# A minibinder against the β-sheet of an IS200-like transposase

The surface this binder covers is a stretch of β-sheet, rich in leucine, histidine and tyrosine, on an IS200-like transposase from Pseudomonadota. The 78-residue starting design lays its second helix across the sheet and pairs its fifth strand with one edge.

Target sequence: MSKPLRIEFSGALYHVTSRGNARGVIYCDDTDRRNYLALLGEVCNDFNWACHAYCLMDNHYHLLVETGDATLSRGMRQLNGVYTQYFNRTHRRVGHLYQGALKRY

Starting design: MKKEEIELDEKNLKELEKKAKKVLKKYKMEEGDYVRVFKDKMTKEEKKILFVYALAASGGKRIKIYLENGVIEAEIFN

Modelled complex:
Amino acid sequence: MSKPLRIEFSGALYHVTSRGNARGVIYCDDTDRRNYLALLGEVCNDFNWACHAYCLMDNHYHLLVETGDATLSRGMRQLNGVYTQYFNRTHRRVGHLYQGALKRY
Amino acid sequence: MKKEEIELDEKNLKELEKKAKKVLKKYKMEEGDYVRVFKDKMTKEEKKILFVYALAASGGKRIKIYLENGVIEAEIFN
Repeated sequence: MSKPLRIEFSGALYHVTSRGNARGVIYCDDTDRRNYLALLGEVCNDFNWACHAYCLMDNHYHLLVETGDATLSRGMRQLNGVYTQYFNRTHRRVGHLYQGALKRY
Repeated sequence: MKKEEIELDEKNLKELEKKAKKVLKKYKMEEGDYVRVFKDKMTKEEKKILFVYALAASGGKRIKIYLENGVIEAEIFN
């Protein structure tokens, strides 16, 4: 049921969302949210993104991200991957945190 | 810091949809497709409208919106 748009443009605005596996929590508390946002900031600097909006729910997130370069997939992979390592270490989990491929509009 | 709270009842959802569709039409965009916006002419308010509309489509009963250092933070409640 996926309709991935594989086209990445310089200067494009994306609504990005992803959800925890089995509807699992991806932020247990505000400390987790702050760590996620810190990583998002690093990714934005590294990939020349501007984050215009975010909503961090217990089991999913929404971001409004403007890319300077065509780097959305690489940047999101880094963000979600590094956050997963943090989350698993902090909460003594193993395995994938997010379900499936990145969704965007 | 500016704080806004929106109940996602039928009336407010219709108004939000109307506002979002107006923004999409202004920029010749289709719903769920932001890829075509690559100019810096969209205002912060227009970006907020599109973002909040996308959040409303995800479900929930109420949205709180904060403007923090030029970035929109939102929370969705049941």

Each mutant is made from, and compared with, the best design so far, called the current lead. All structures and outcomes come from computation rather than experiment. Residues belong to the binder unless assigned to the target.

## 1. Phe51Ser

The Phe51Ser mutant is predicted to bind far less strongly than the starting design. Phe51, on the second helix, rests against target His15, Ala53, Tyr54, Cys55, His62, Leu63 and Leu64. With serine, no reliable binding mode emerges, probably because a small polar group cannot fill this site.

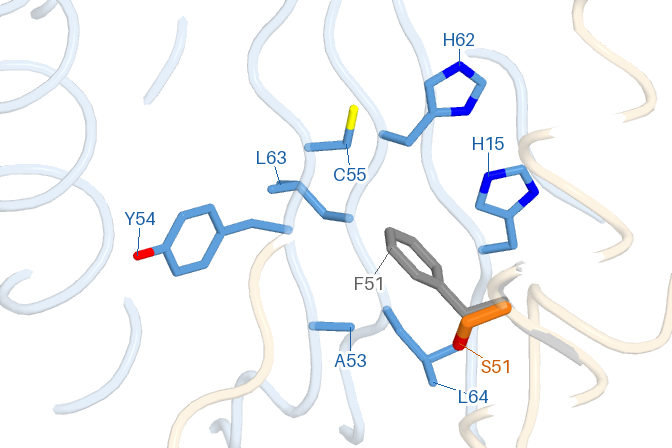
Phe51Ser laid onto the earlier pose near target His15, Tyr54 and Leu64, with the old side chain gray, the new orange and target residues blue. Throughout, dashed lines are the polar contacts of just the one model drawn; the text counts only contacts that most of the models share.

## 2. Phe51Glu and Glu73His

With Phe51Glu and Glu73His, the modelled hold on the target is far weaker, and the binder cannot be placed with confidence. Glutamate would bring charge into the phenylalanine's site, while histidine replaces a fifth-strand residue hydrogen-bonded to target Tyr54. Their effects cannot be separated.

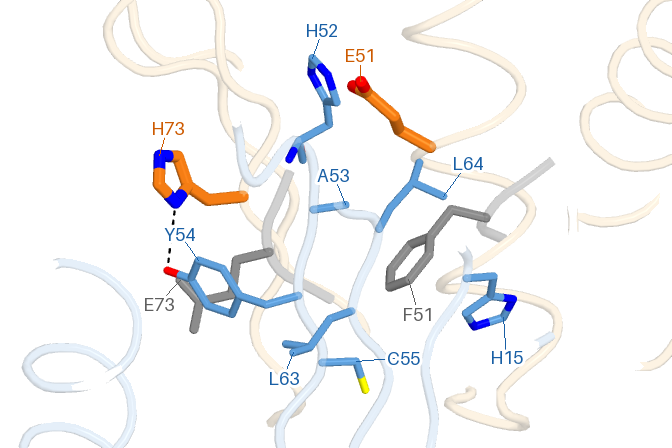
Phe51Glu and Glu73His with target His15, His52, Tyr54 and Leu64.

## 3. Ser58Lys

The binding prediction for Ser58Lys is a loss. Ser58, on the second helix, only grazes target His62, yet the mutant has no dependable pose. A long, charged side chain may be hard to accommodate here.

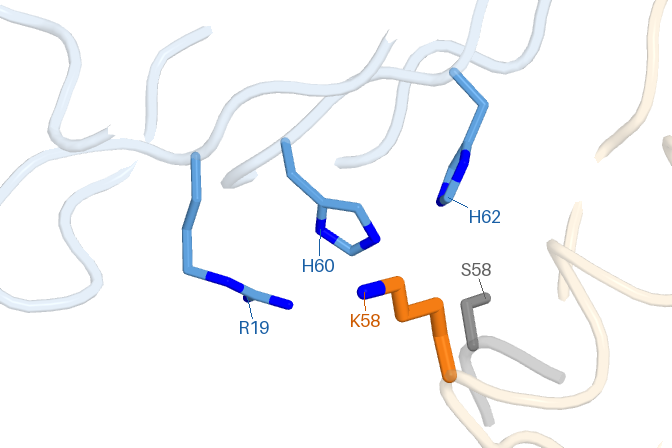
Ser58Lys with target Arg19, His60 and His62.

## 4. Asp33Leu, Ile72Trp and Ala74Lys

Together, Asp33Leu, Ile72Trp and Ala74Lys give far weaker predicted binding and no credible complex. Loop residue Asp33 only brushes target Tyr105, but Ile72 forms backbone hydrogen bonds with target His52 and Tyr54, and Ala74 with the latter. Larger side chains may disturb this pairing, although no replacement is tested alone.

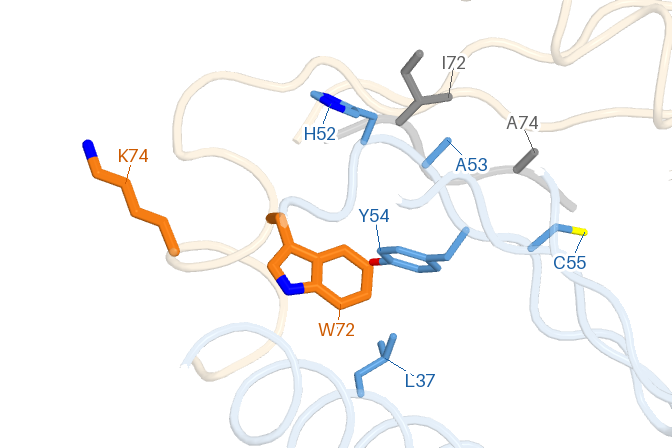
Ile72Trp and Ala74Lys laid onto the earlier pose beside target His52, Ala53 and Tyr54.

## 5. Val35Ile and Met42Pro

With Val35Ile and Met42Pro, the computed hold is stronger, and both are carried forward. On the third strand, Ile35 packs against target Leu13, which valine scarcely reaches; loop residue 42 still only skims it. Lys41 gains a salt bridge to target Glu66, while Phe51 loses contact with target His15. Either replacement could account for the gain.

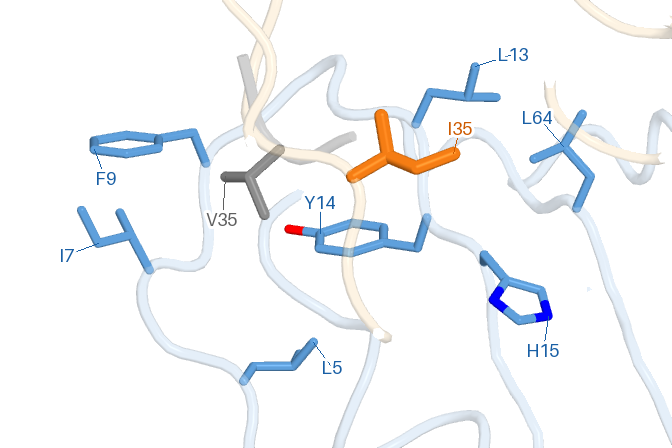
Val35Ile with target Leu13, Tyr14 and His15.

## 6. Tyr34Arg and Phe51Tyr

For Tyr34Arg with Phe51Tyr, the prediction is a large loss, with no trustworthy pose. In the current lead, loop residue Tyr34 lies against target Tyr105 and Phe51 sits on the sheet. Burying a hydroxyl at position 51 could be costly, but the arginine may also contribute.

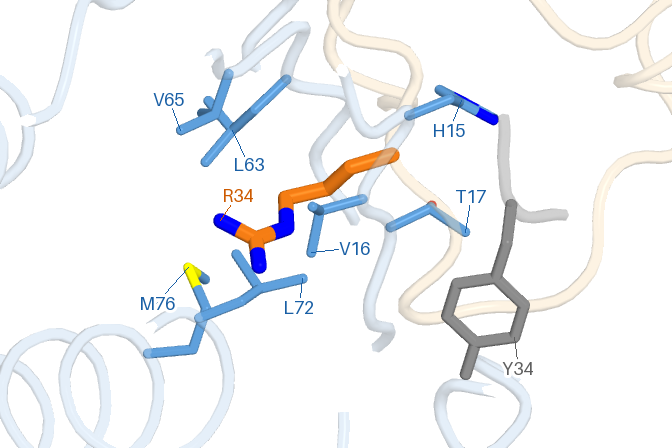
Tyr34Arg laid onto the earlier pose near target His15, Val16 and Thr17.

## 7. Tyr34Trp

The Tyr34Trp mutant is expected to bind about as strongly as the current lead and is not retained. The larger ring exchanges packing against target Tyr105 for target Tyr14 and Arg104, apparently an even trade.

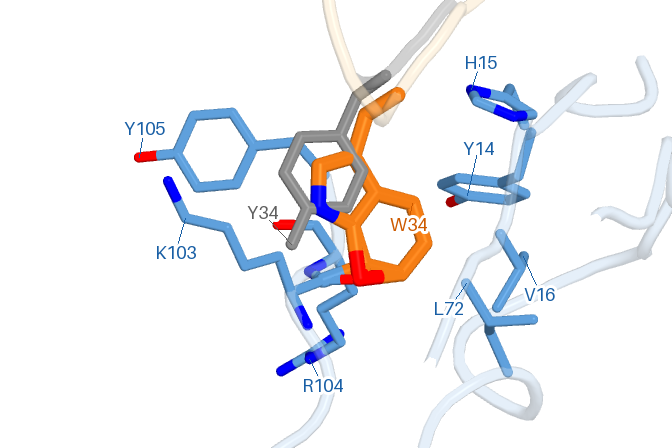
Tyr34Trp with target Tyr14, Arg104 and Tyr105.

## 8. Tyr34Asp

With Tyr34Asp, the predicted hold is stronger, and this mutant becomes the current lead. The binder shifts, and residue 34 leaves target Tyr105 to form backbone hydrogen bonds with target Thr17. Arg36 pairs with the backbone of target His15, and Ile35 reaches target Val16 and Leu72. These additions plausibly outweigh the packing lost by Ala54 and Ile76.

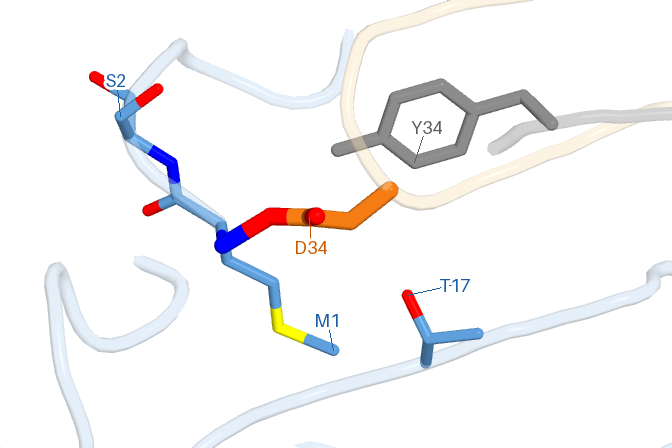
Tyr34Asp, with the old binder laid onto the new pose, near target Met1, Ser2 and Thr17.

## 9. Lys41Asn

The computed result for Lys41Asn is a loss of binding. The loop lysine packs against target Glu66 and forms a salt bridge with it, whereas asparagine offers a neutral hydrogen bond. Val37 and Lys39 also lose contact with target Phe9, so charge may be only part of the explanation.

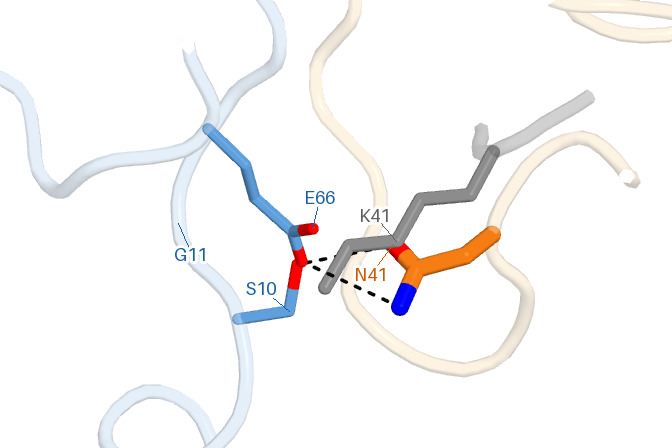
Lys41Asn with target Ser10, Gly11 and Glu66.

## 10. Phe38Ala

The Phe38Ala mutant is predicted to bind less strongly than the current lead. Phe38, on the third strand, engages target Leu13 through packing and backbone hydrogen bonding; alanine keeps neither. The binder moves, and Asp34 loses its backbone pairing with target Thr17, suggesting that the ring helps position the whole strand.

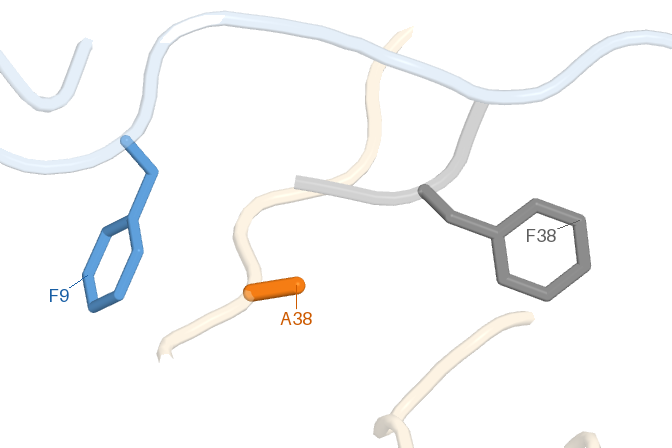
Phe38Ala, with the old binder laid onto the new pose, near target Phe9.

## 11. Glu73Arg

Glu73Arg strengthens the modelled hold and is carried forward. Arginine gives up glutamate's hydrogen bond to target Tyr54 but still lies against it, while Val71 gains contact with target Cys51 and Ile76 with target Cys55. Arginine suits aromatic neighbours and may help seat the fifth strand.

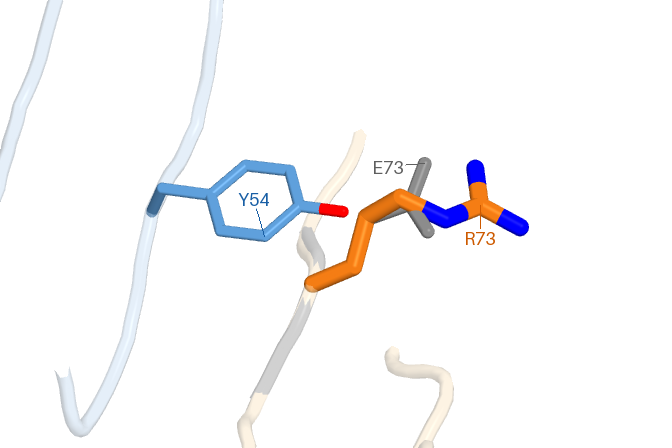
Glu73Arg with target Tyr54.

## 12. Lys47Ala

The binding prediction for Lys47Ala is a large loss. From the second helix, Lys47 packs against target Leu13, His52 and Leu64 and hydrogen-bonds to that histidine. Alanine hardly reaches target Leu64, which suggests that lysine's length matters.

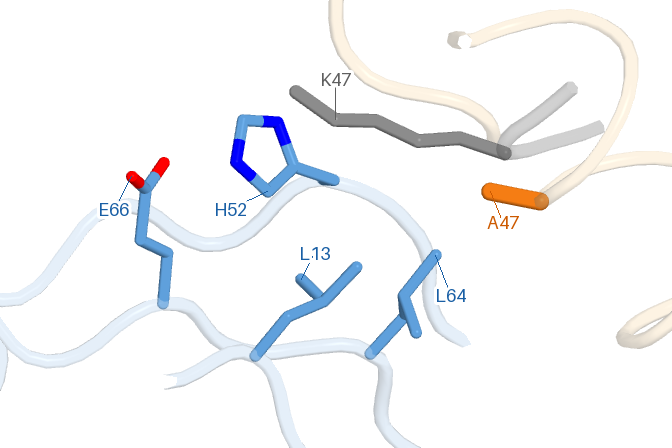
Lys47Ala with target Leu13, His52, Leu64 and Glu66.

## 13. Val37Ala and Phe51Leu

The mutant carrying Val37Ala and Phe51Leu is expected to bind far less strongly. On the third strand, Ala37 keeps target Tyr14 but loses target Phe9, and Leu51 only skims the site that phenylalanine fills. New helix contacts with target Met57 and His60 evidently do not compensate. Both side chains shrink, and either could be responsible.

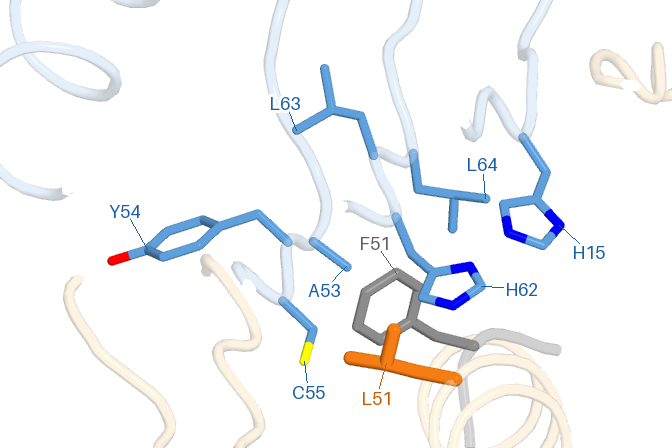
Phe51Leu with target Ala53, Tyr54, Cys55 and His62.

## 14. Ala74Phe

With Ala74Phe, the predicted hold is far weaker. Residue 74 keeps its backbone bond to target Tyr54 and its packing against target Cys55, and adds target Ala53. Phe51, however, loses contact with that cysteine, so the new ring may compete with it for space.

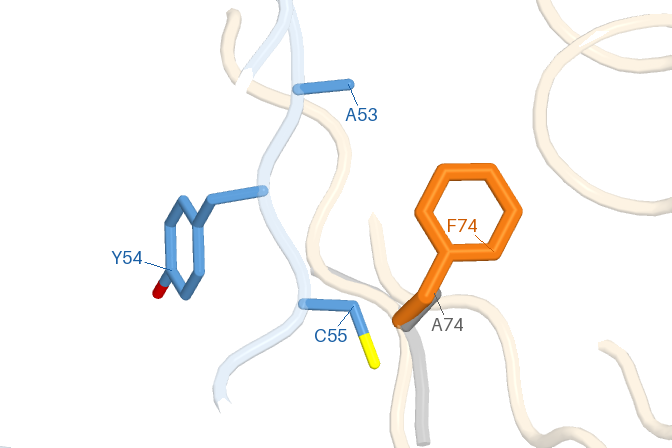
Ala74Phe with target Ala53, Tyr54 and Cys55.

## 15. Phe38Pro

The computed result for Phe38Pro is a loss of binding. Contact with target Leu13 disappears at this position, the binder shifts, and the backbone pairings with target His15 and Thr17 break. Proline lacks an amide hydrogen and fits β-strands poorly, which probably adds to the cost of removing the ring.

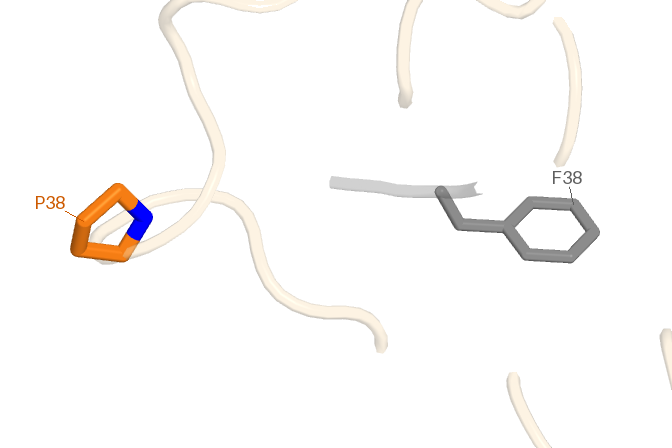
Phe38Pro, with the old binder laid onto the new pose and no target residue close enough to draw.

## 16. Glu31Asp

The Glu31Asp mutant is predicted to bind less strongly than the current lead. Neither residue at this second-strand position makes lasting contact with the target. Val71 loses its packing against target Cys51, but the contacts offer no clear explanation.

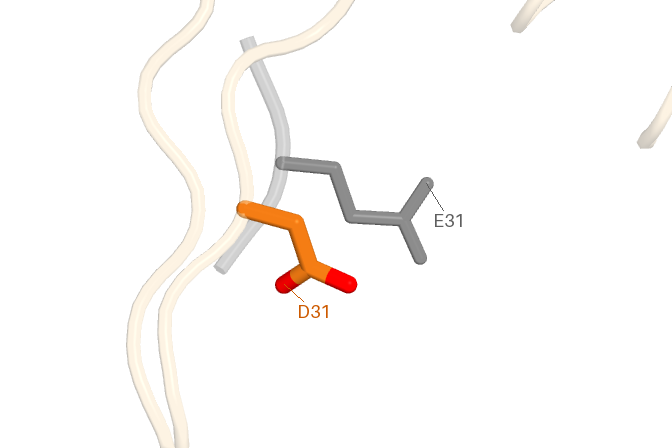
Glu31Asp, with no target residue close enough to draw.

## 17. Asp34Gly and Asp40Val

With Asp34Gly and Asp40Val, the modelled hold is far weaker. Gly34 preserves the backbone bond to target Thr17, and loop residue 40 has no stable target contact in either form. Glycine may loosen its loop, but the contacts neither explain so large a loss nor single out a replacement.

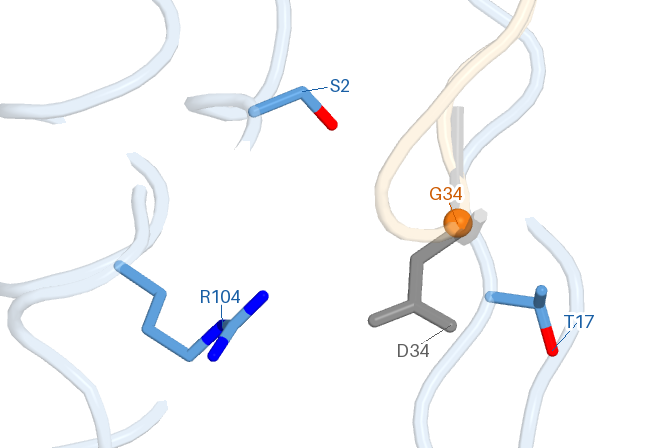
Asp34Gly with target Ser2, Thr17 and Arg104.

## 18. Met29Ile, Glu30Tyr and Lys41Asn

The binding prediction for Met29Ile, Glu30Tyr and Lys41Asn together is a gain, and all are retained. On the second strand, residue 29 stays out of steady contact, while residue 30 moves from target Leu5 to target Ile7. Asn41 hydrogen-bonds to target Glu66, and Lys47 loses its hydrogen bond to target His52. Unlike in mutant 9, the lysine being replaced has no salt bridge to lose, which may make asparagine less costly. No single replacement can be credited.

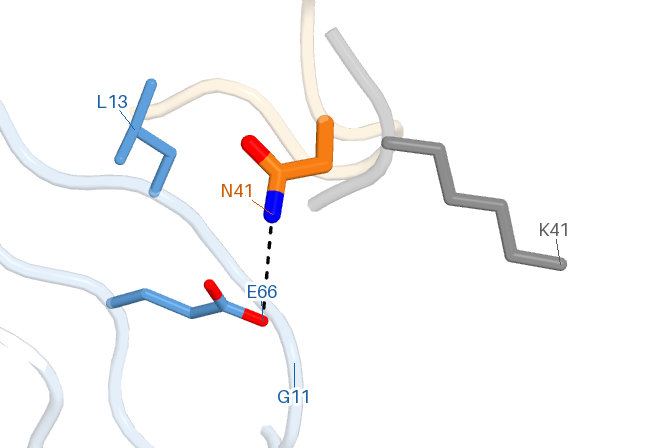
Lys41Asn with target Gly11, Leu13 and Glu66.

## What the target asks of a binder

Mutant 18 is the best design overall and is predicted to bind far more strongly than the start. It carries Met29Ile, Glu30Tyr, Tyr34Asp, Val35Ile, Lys41Asn, Met42Pro and Glu73Arg.

Final design: MKKEEIELDEKNLKELEKKAKKVLKKYKIYEGDDIRVFKDNPTKEEKKILFVYALAASGGKRIKIYLENGVIRAEIFN

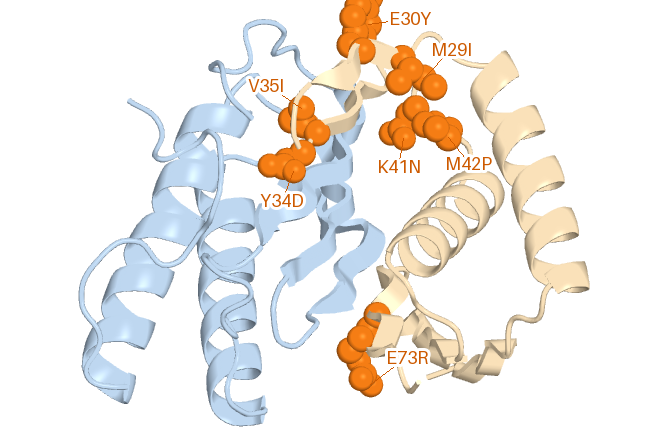
The final complex, with the target pale blue, the binder pale orange and side chains that differ from the start as orange spheres.

The predictions favor a helix seated on the target's sheet between two paired binder strands. On the helix, they favor phenylalanine at 51, over target Ala53, Cys55 and Leu64, the long lysine at 47, reaching target Leu13 and His52, and serine over lysine at 58.

Along target residues 13 to 17, they favor backbone pairing through Asp34, Arg36 and Phe38, supported by nonpolar packing from Ile35 and the Phe38 ring. Along target residues 52 to 54, they favor pairing through Ile72 and a small Ala74, with Arg73 against target Tyr54. Position 41 can offer target Glu66 a polar partner, though the preferred one appears to depend on context.

They disfavor shortening Lys47, placing alanine or proline at 38, and adding bulk at 74. Every mutant that replaces Phe51 also fares far worse, although only serine is tested alone.